The target is the THUMP domain of a probable tRNA sulfurtransferase from Natranaerobius thermophilus.

Target sequence: TRVLDRVTRVFGIETVSPAVKVESDLEVIKKTALQVFKNHMDSISPQNQVSFKVDCRRADKLFSKNSMEMNQILGAHILDHVPGLKVDVKQPQILLQVEIREDGTYIFTEK

Starting nanobody, numbered sequentially along its chain: QVQLVESGGALVQPGGSLRLSCAASGFTLPIFSMRWYRQAPGKEREWVAGIVPAAGYTSYEDSVEGRFTISRDDARNTVYLQMNSLKPEDTAVYYCAAAAYDGGRITIDYWGQGTQVTVSS

Every structure here comes from a model, and every effect on binding is predicted from those structures rather than measured.

## Trial 1: A54S, A55I, R105I

We begin with A54S and A55I in the binder's CDR2 and R105I in its CDR3, and predicted affinity is much higher. Where A55 only grazes target E69, isoleucine lies against E69, Q72 and I73 on a target helix. Binder position 54 trades packing on E69 for a hydrogen bond to Q72.

The pose also shifts, position 105 loosens against target D88, and binder Y57 loses its hydrogen bond to target E27. The new helix contacts plausibly outweigh these losses, though we cannot separate the three mutations. This becomes our working design.

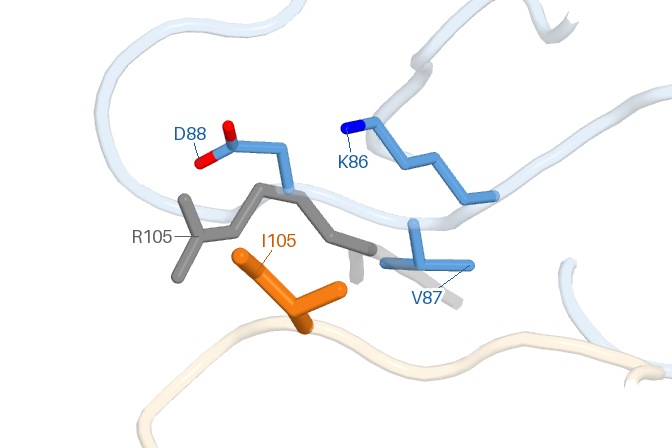
R105I beside target K86, V87 and D88, with the old binder laid onto the new pose, the old side chain gray, the new one orange and target residues blue. Here and below, any dashes link polar atoms that lie close in one sampled model; the text counts only contacts that most of the models share.

## Trial 2: I55A, I105D, I108K

Next come I55A, I105D and I108K, which leave predicted affinity far lower. Alanine gives up the helix packing at 55, while aspartate at 105 brings a negative charge close to target D88. Position 108 has no lasting contact in either form. Lost packing and charge repulsion could both contribute, and we keep none of these mutations.

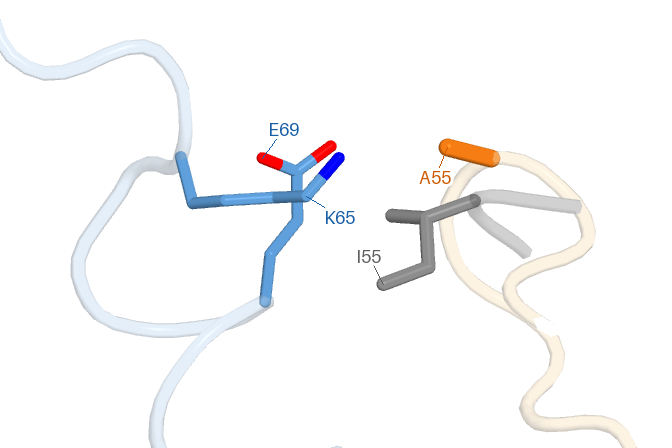
I55A near target K65 and E69, with the old binder overlaid on the new pose.

## Trial 3: A100S

With the single CDR3 mutation A100S, predicted affinity is higher. Neither side chain steadily touches the target, but binder F32 gains packing on target V87, and binder S33 gains a hydrogen bond to target D80. The effect may be indirect, perhaps through the shape of the loop. We carry A100S forward.

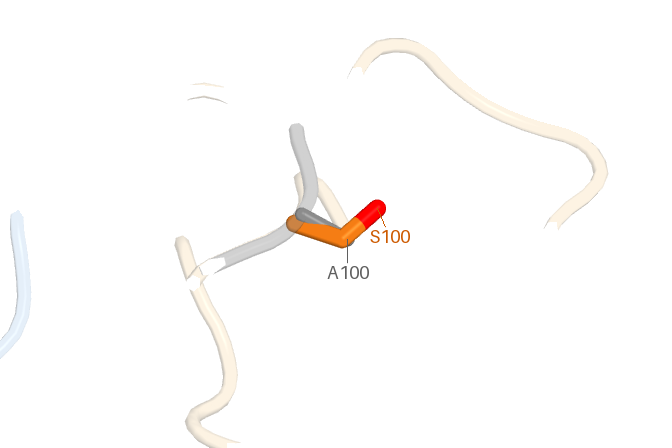
A100S, with no target residue near enough to draw.

## Trial 4: V52I, T58P, Y101E

Combining V52I, T58P and Y101E gives much lower predicted affinity. Beforehand, binder V52 brushes target Q72 and A76, binder Y101 brushes target V87 and V89, and T58 has no steady partner. Afterward, the model cannot place the binder reliably, so we have no new contacts to read. Proline might distort the backbone, but that is conjecture. The working design stands.

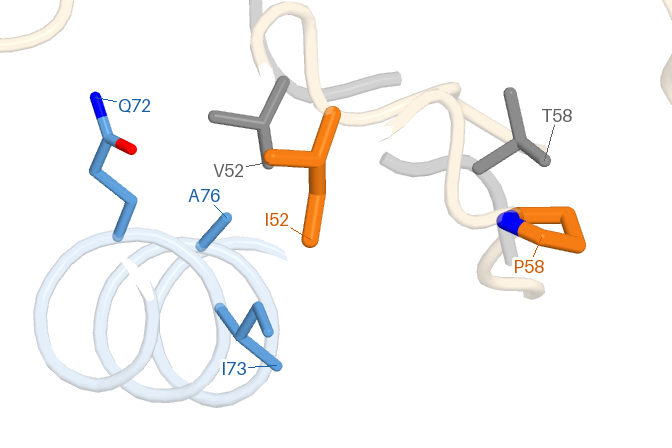
V52I and T58P with target Q72, I73 and A76.

## Trial 5: Y57W, S59W, T107M

Now we try Y57W, S59W and T107M. Predicted affinity is sharply lower, and no dependable pose emerges. In the working design, Y57 rests on target L26 and I73 and hydrogen-bonds to K30, which binder S59 just reaches. Binder T107 packs and hydrogen-bonds with target V87. Two tryptophans may crowd the CDR2 contact, though we cannot assign the loss. All three are dropped.

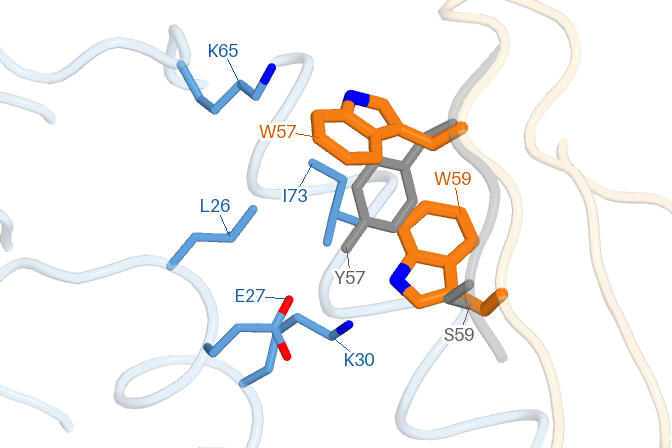
Y57W and S59W among target L26, E27, K30, K65 and I73.

## Trial 6: S33M, I55N, T107L

For S33M, I55N and T107L, predicted affinity is again far lower. Methionine lacks the hydroxyl that S33 can offer target D80, asparagine makes the helix-packing position 55 polar, and leucine removes a hydroxyl beside target V87. Any of these could matter, but the new pose is too uncertain to tell us. We retain the working design.

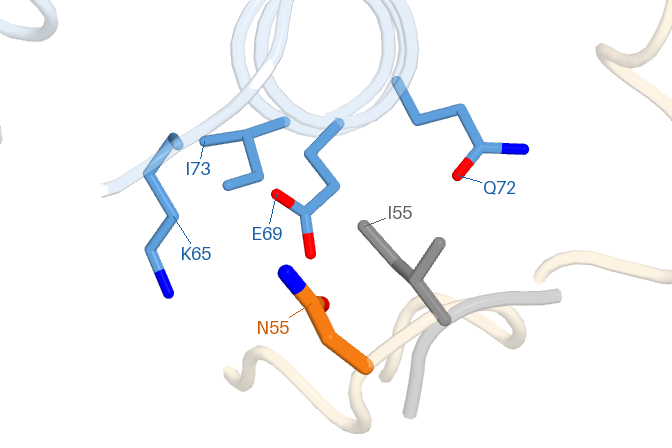
I55N with target K65, E69, Q72 and I73.

## Trial 7: I55K

I55K on its own makes predicted affinity much lower. Isoleucine covers target E69, Q72 and I73, whereas lysine hardly meets E69, and binder S33 loses its hydrogen bond to target D80. You might expect lysine to pair with the glutamate, but no salt bridge appears. This spot seems to reward nonpolar packing, so I55 stays.

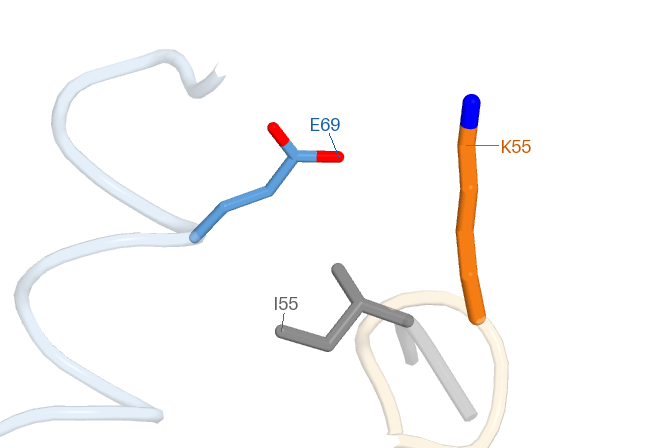
I55K beside target E69, with the old binder superimposed on the new pose.

## Trial 8: V52I, P53F, D109G

V52I, P53F and D109G together bring higher predicted affinity. With one more carbon, position 52 goes from light contact to packing against target Q72, I73 and A76. Position 53 has no steady contact either way, and 109 gives up a faint touch on target L79 and L85.

CDR3 also gains backbone hydrogen bonds, from binder G104 to target V89 and from binder I106 to target V87, and I105 settles against target D88. Binder F32 loses some packing. Both loops may contribute to the gain, and all three mutations enter the working design.

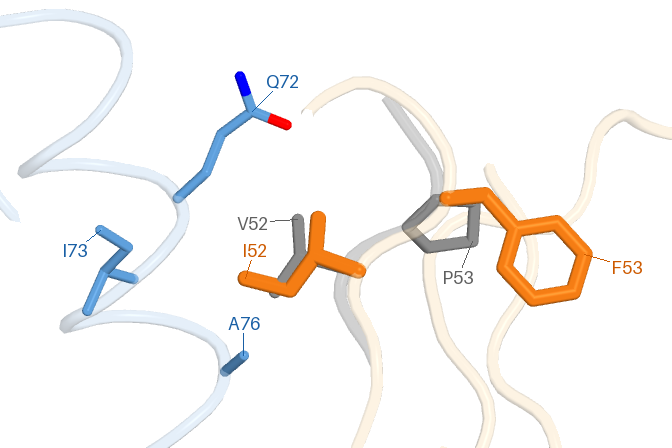
V52I and P53F alongside target Q72, I73 and A76.

## Trial 9: I55G

When I55G removes the side chain altogether, predicted affinity is far lower. The packing on target E69, Q72 and I73 disappears. Binder F32 also comes away from target Q72 and A76, and binder Y37 loses its hydrogen bond to the backbone of target D80. We keep I55, which may help seat the wider interface.

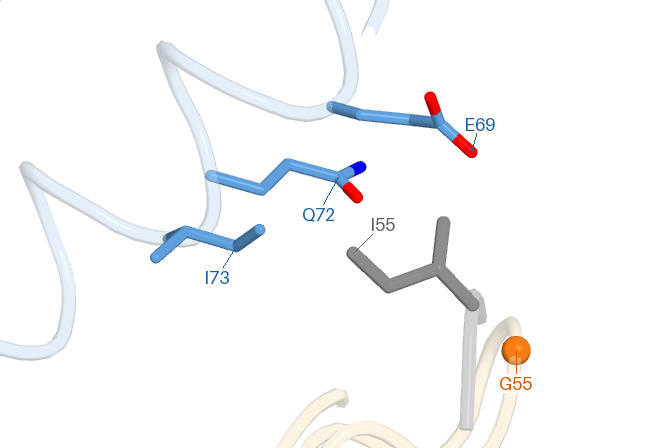
I55G with target E69, Q72 and I73.

## Trial 10: I55V, G103D, I105A

Here the mutations are I55V, G103D and I105A, and predicted affinity is lower by a wide margin. Valine still packs against target E69, but no longer against Q72 or I73. Position 103 swaps a glancing contact with target K90 for one with target K53. Alanine loosens the contact with target D88, and binder G104 loses its backbone bond. Valine may be too short, although the CDR3 changes could share responsibility. Nothing is kept.

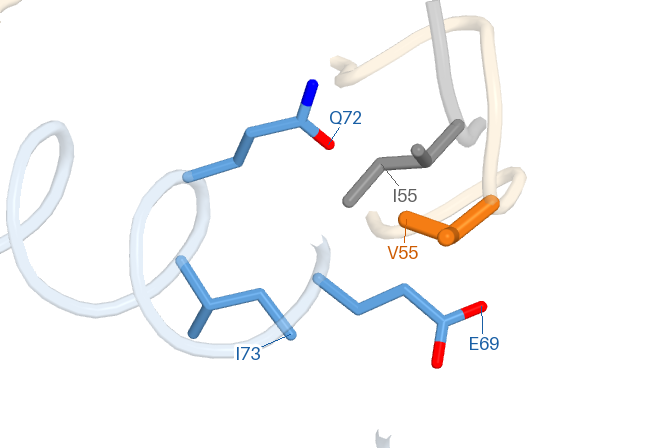
I55V next to target E69, Q72 and I73.

## Trial 11: R35E

Reversing a CDR1 charge with R35E sends predicted affinity much lower. Arginine packs against target D80 and forms a salt bridge with it. With glutamate, the binder adopts a different pose, where E35 hydrogen-bonds to the backbone of target R2 and V3. Repulsion from D80 is a likely cause, and we discard the mutation.

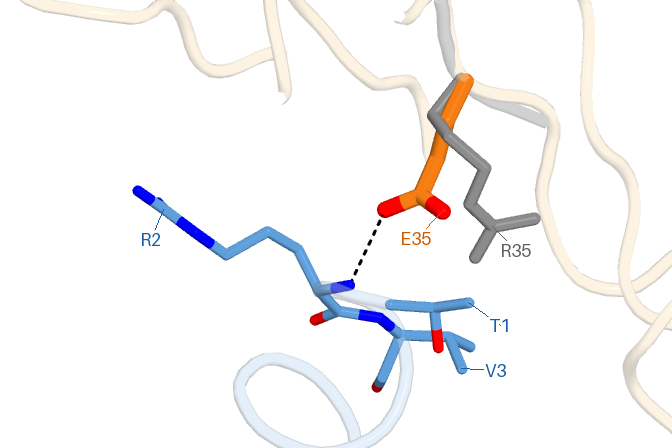
R35E with target T1, R2 and V3, the old binder laid onto the new pose.

## Trial 12: R35K

At the same position, R35K leaves predicted affinity about the same. Lysine preserves the salt bridge with target D80 without arginine's packing, which suggests that either positive side chain serves. The working design keeps R35.

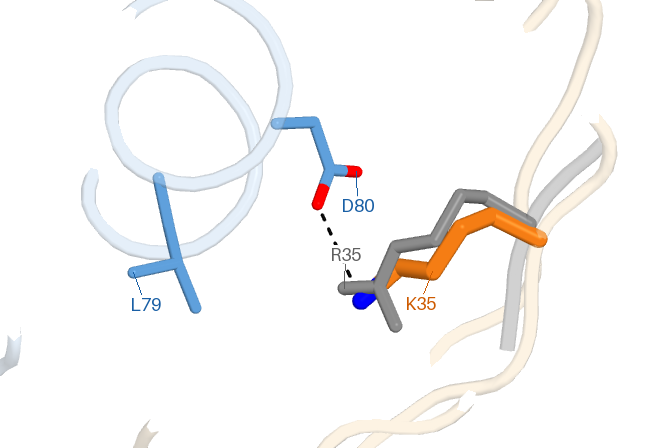
R35K near target L79 and D80.

## Trial 13: I52V, A99L, I106T

With I52V, A99L and I106T, we get lower predicted affinity. Valine only skims target Q72 and A76, and threonine loses the packing and backbone bond that I106 makes with target V87. Binder L99 gains a contact with target L79, apparently too little to compensate. We leave these mutations behind.

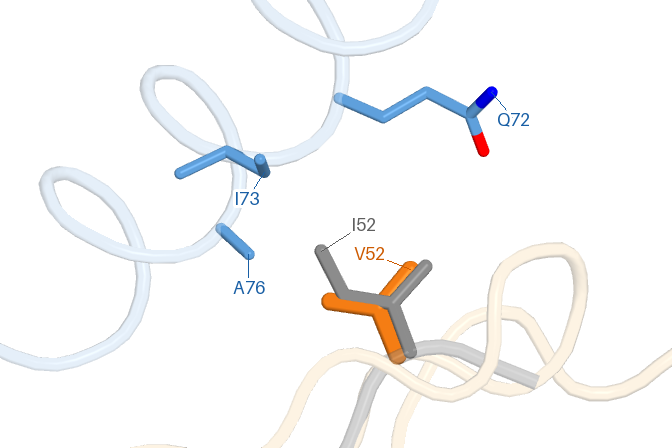
I52V beside target Q72, I73 and A76.

## Trial 14: R35L, Y101T, I105N

After R35L, Y101T and I105N, predicted affinity is essentially unchanged. Leucine lies against target D80 without a salt bridge, and binder W47 loses its hydrogen bond there. Position 101 gives up a marginal touch on target Q72. Asparagine at 105 exchanges packing on target D88 for a hydrogen bond to the backbone of V89, as binder G104 loses its own. Binder I106 gains packing on target L79.

So the salt bridge looks dispensable, at least in this combination. The working design stays as it is.

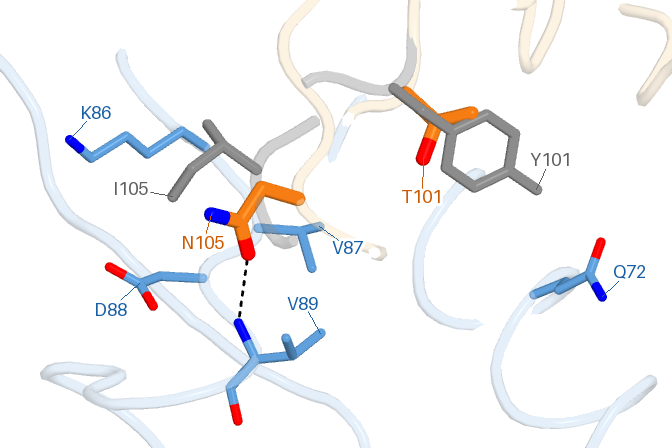
I105N and Y101T with target Q72 and K86 through V89.

## Trial 15: S54A, I55A, T107S

Trimming three side chains with S54A, I55A and T107S yields much lower predicted affinity. Position 54 loses its hydrogen bond to target Q72, 55 its helix packing, and 107 its packing on target K86. The pose shifts, and binder Y37 and G104 lose hydrogen bonds too. The earlier single mutations at 55 make I55A our main suspect. None is carried forward.

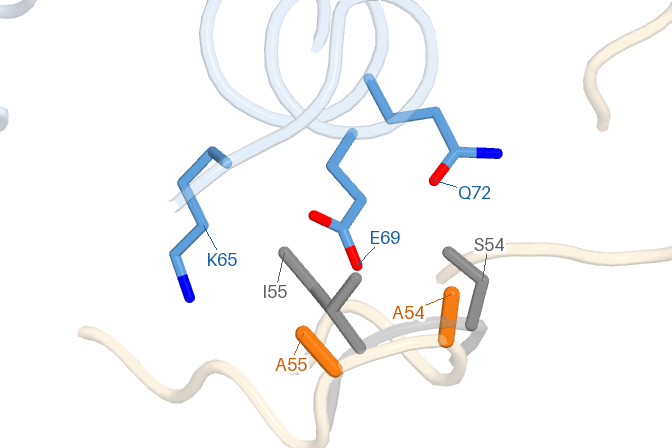
I55A and S54A near target K65, E69 and Q72, with the old binder overlaid on the new pose.

## Trial 16: F53P, S54A, T107S

This time S54A and T107S come with F53P, and predicted affinity holds roughly level. The hydrogen bond to target Q72 is lost again, but S107 stays against target K86, which binder I105 now contacts too. Position 53 still has no steady partner. Comparison with the previous trial points to I55's packing as more important than S54's hydrogen bond. With no gain, we keep the working design.

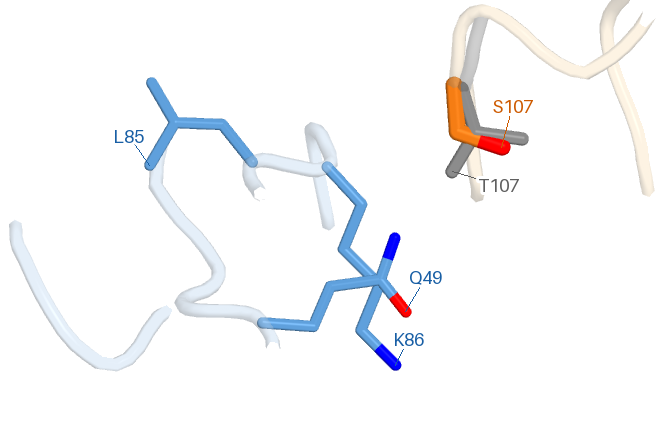
T107S with target Q49, L85 and K86.

## Trial 17: I52Y, Y57F, I108L

I52Y, Y57F and I108L result in far lower predicted affinity. Tyrosine may be too bulky where I52 fits against the target helix, and phenylalanine lacks the hydroxyl for bonding to target K30. Leucine reshapes a side chain that rests on target L79. Without a trustworthy new pose these remain possibilities, and we set the variant aside.

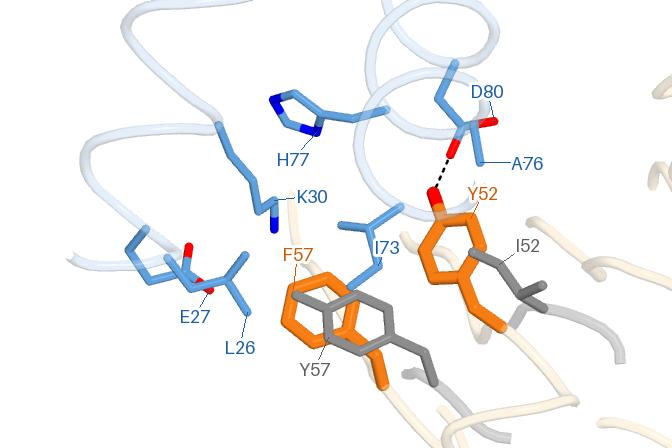
Y57F and I52Y among target residues including L26, K30, I73 and A76.

## Trial 18: I52V, A99L, I105R

When I52V and A99L are joined by I105R, predicted affinity comes out lower. As before, valine loosens the helix contact while L99 reaches target L79. Arginine replaces packing on target D88 with a salt bridge, but also sits near the like charge of target K86. Binder G104 loses its backbone bond, and T107 its packing. The two mutations shared with trial 13 may explain both results, though neither is isolated. We adopt none of the three.

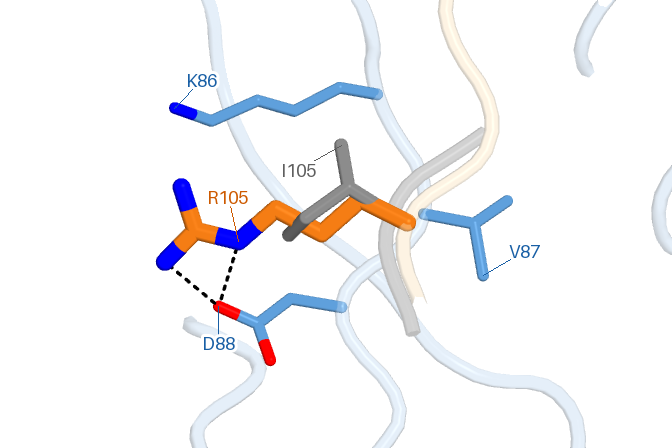
I105R beside target K86, V87 and D88.

## Trial 19: F32Y, Y57S, I108V

With F32Y, Y57S and I108V, predicted affinity is much lower. Binder Y32 gains hydrogen bonds to the backbone of target Q72 and A76, and V108 keeps the contact with target L79. Serine at 57, however, scarcely reaches target I73 and loses both L26 and K30, while binder I105 and T107 lose packing. Removing Y57 is the likeliest cause, though it is not tested alone. The working design is unchanged.

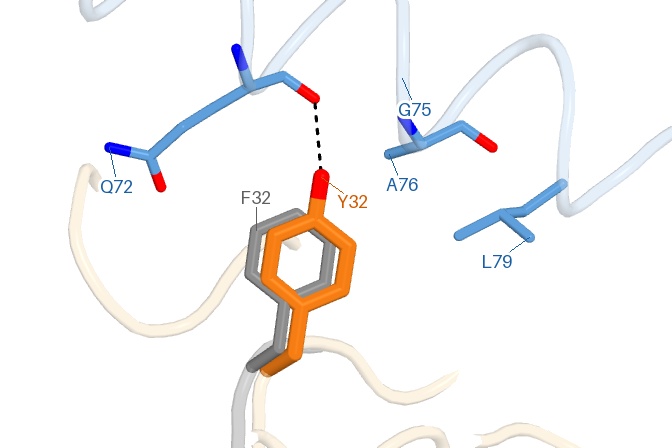
F32Y with target Q72, G75, A76 and L79.

## What this target wants

Our best design is the one from trial 8, carrying V52I, P53F, A54S, A55I, A100S, R105I and D109G. Its predicted affinity is much higher than the starting nanobody's, and its interface is modelled with confidence.

Final sequence: QVQLVESGGALVQPGGSLRLSCAASGFTLPIFSMRWYRQAPGKEREWVAGIIFSIGYTSYEDSVEGRFTISRDDARNTVYLQMNSLKPEDTAVYYCAAASYDGGIITIGYWGQGTQVTVSS

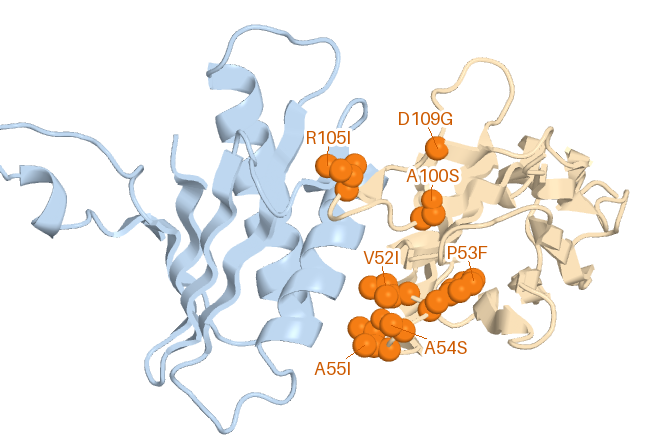
The whole final complex, with the target pale blue, the binder pale orange and side chains that differ from the start as orange spheres.

Above all, the predictions favor nonpolar CDR2 packing on the target helix bearing E69, Q72, I73 and A76. Isoleucine at binder position 55 has the strongest support, since every variant replacing it has far lower predicted affinity. Evidence from combined mutations also favors isoleucine at 52 and tyrosine at 57, which offers a ring to target L26 and I73 and a hydroxyl to K30.

Around target D80, the favored arrangement uses binder Y37 and W47 with arginine or lysine at 35, although leucine is tolerated in one combination. Along target K86 to V89, it uses backbone hydrogen bonds from binder G104 and I106 and packing from I105, I106 and T107, with I108 on target L79. Serine at binder position 100 appears to help indirectly, while 53 and 54 look more forgiving.

The predictions argue against a negative charge facing target D80 and, less certainly, D88. They also disfavor the combinations that put bulkier aromatics at binder positions 52, 57 and 59 or shrink Y57. Most consistently, they favor keeping smaller, polar and charged side chains out of position 55.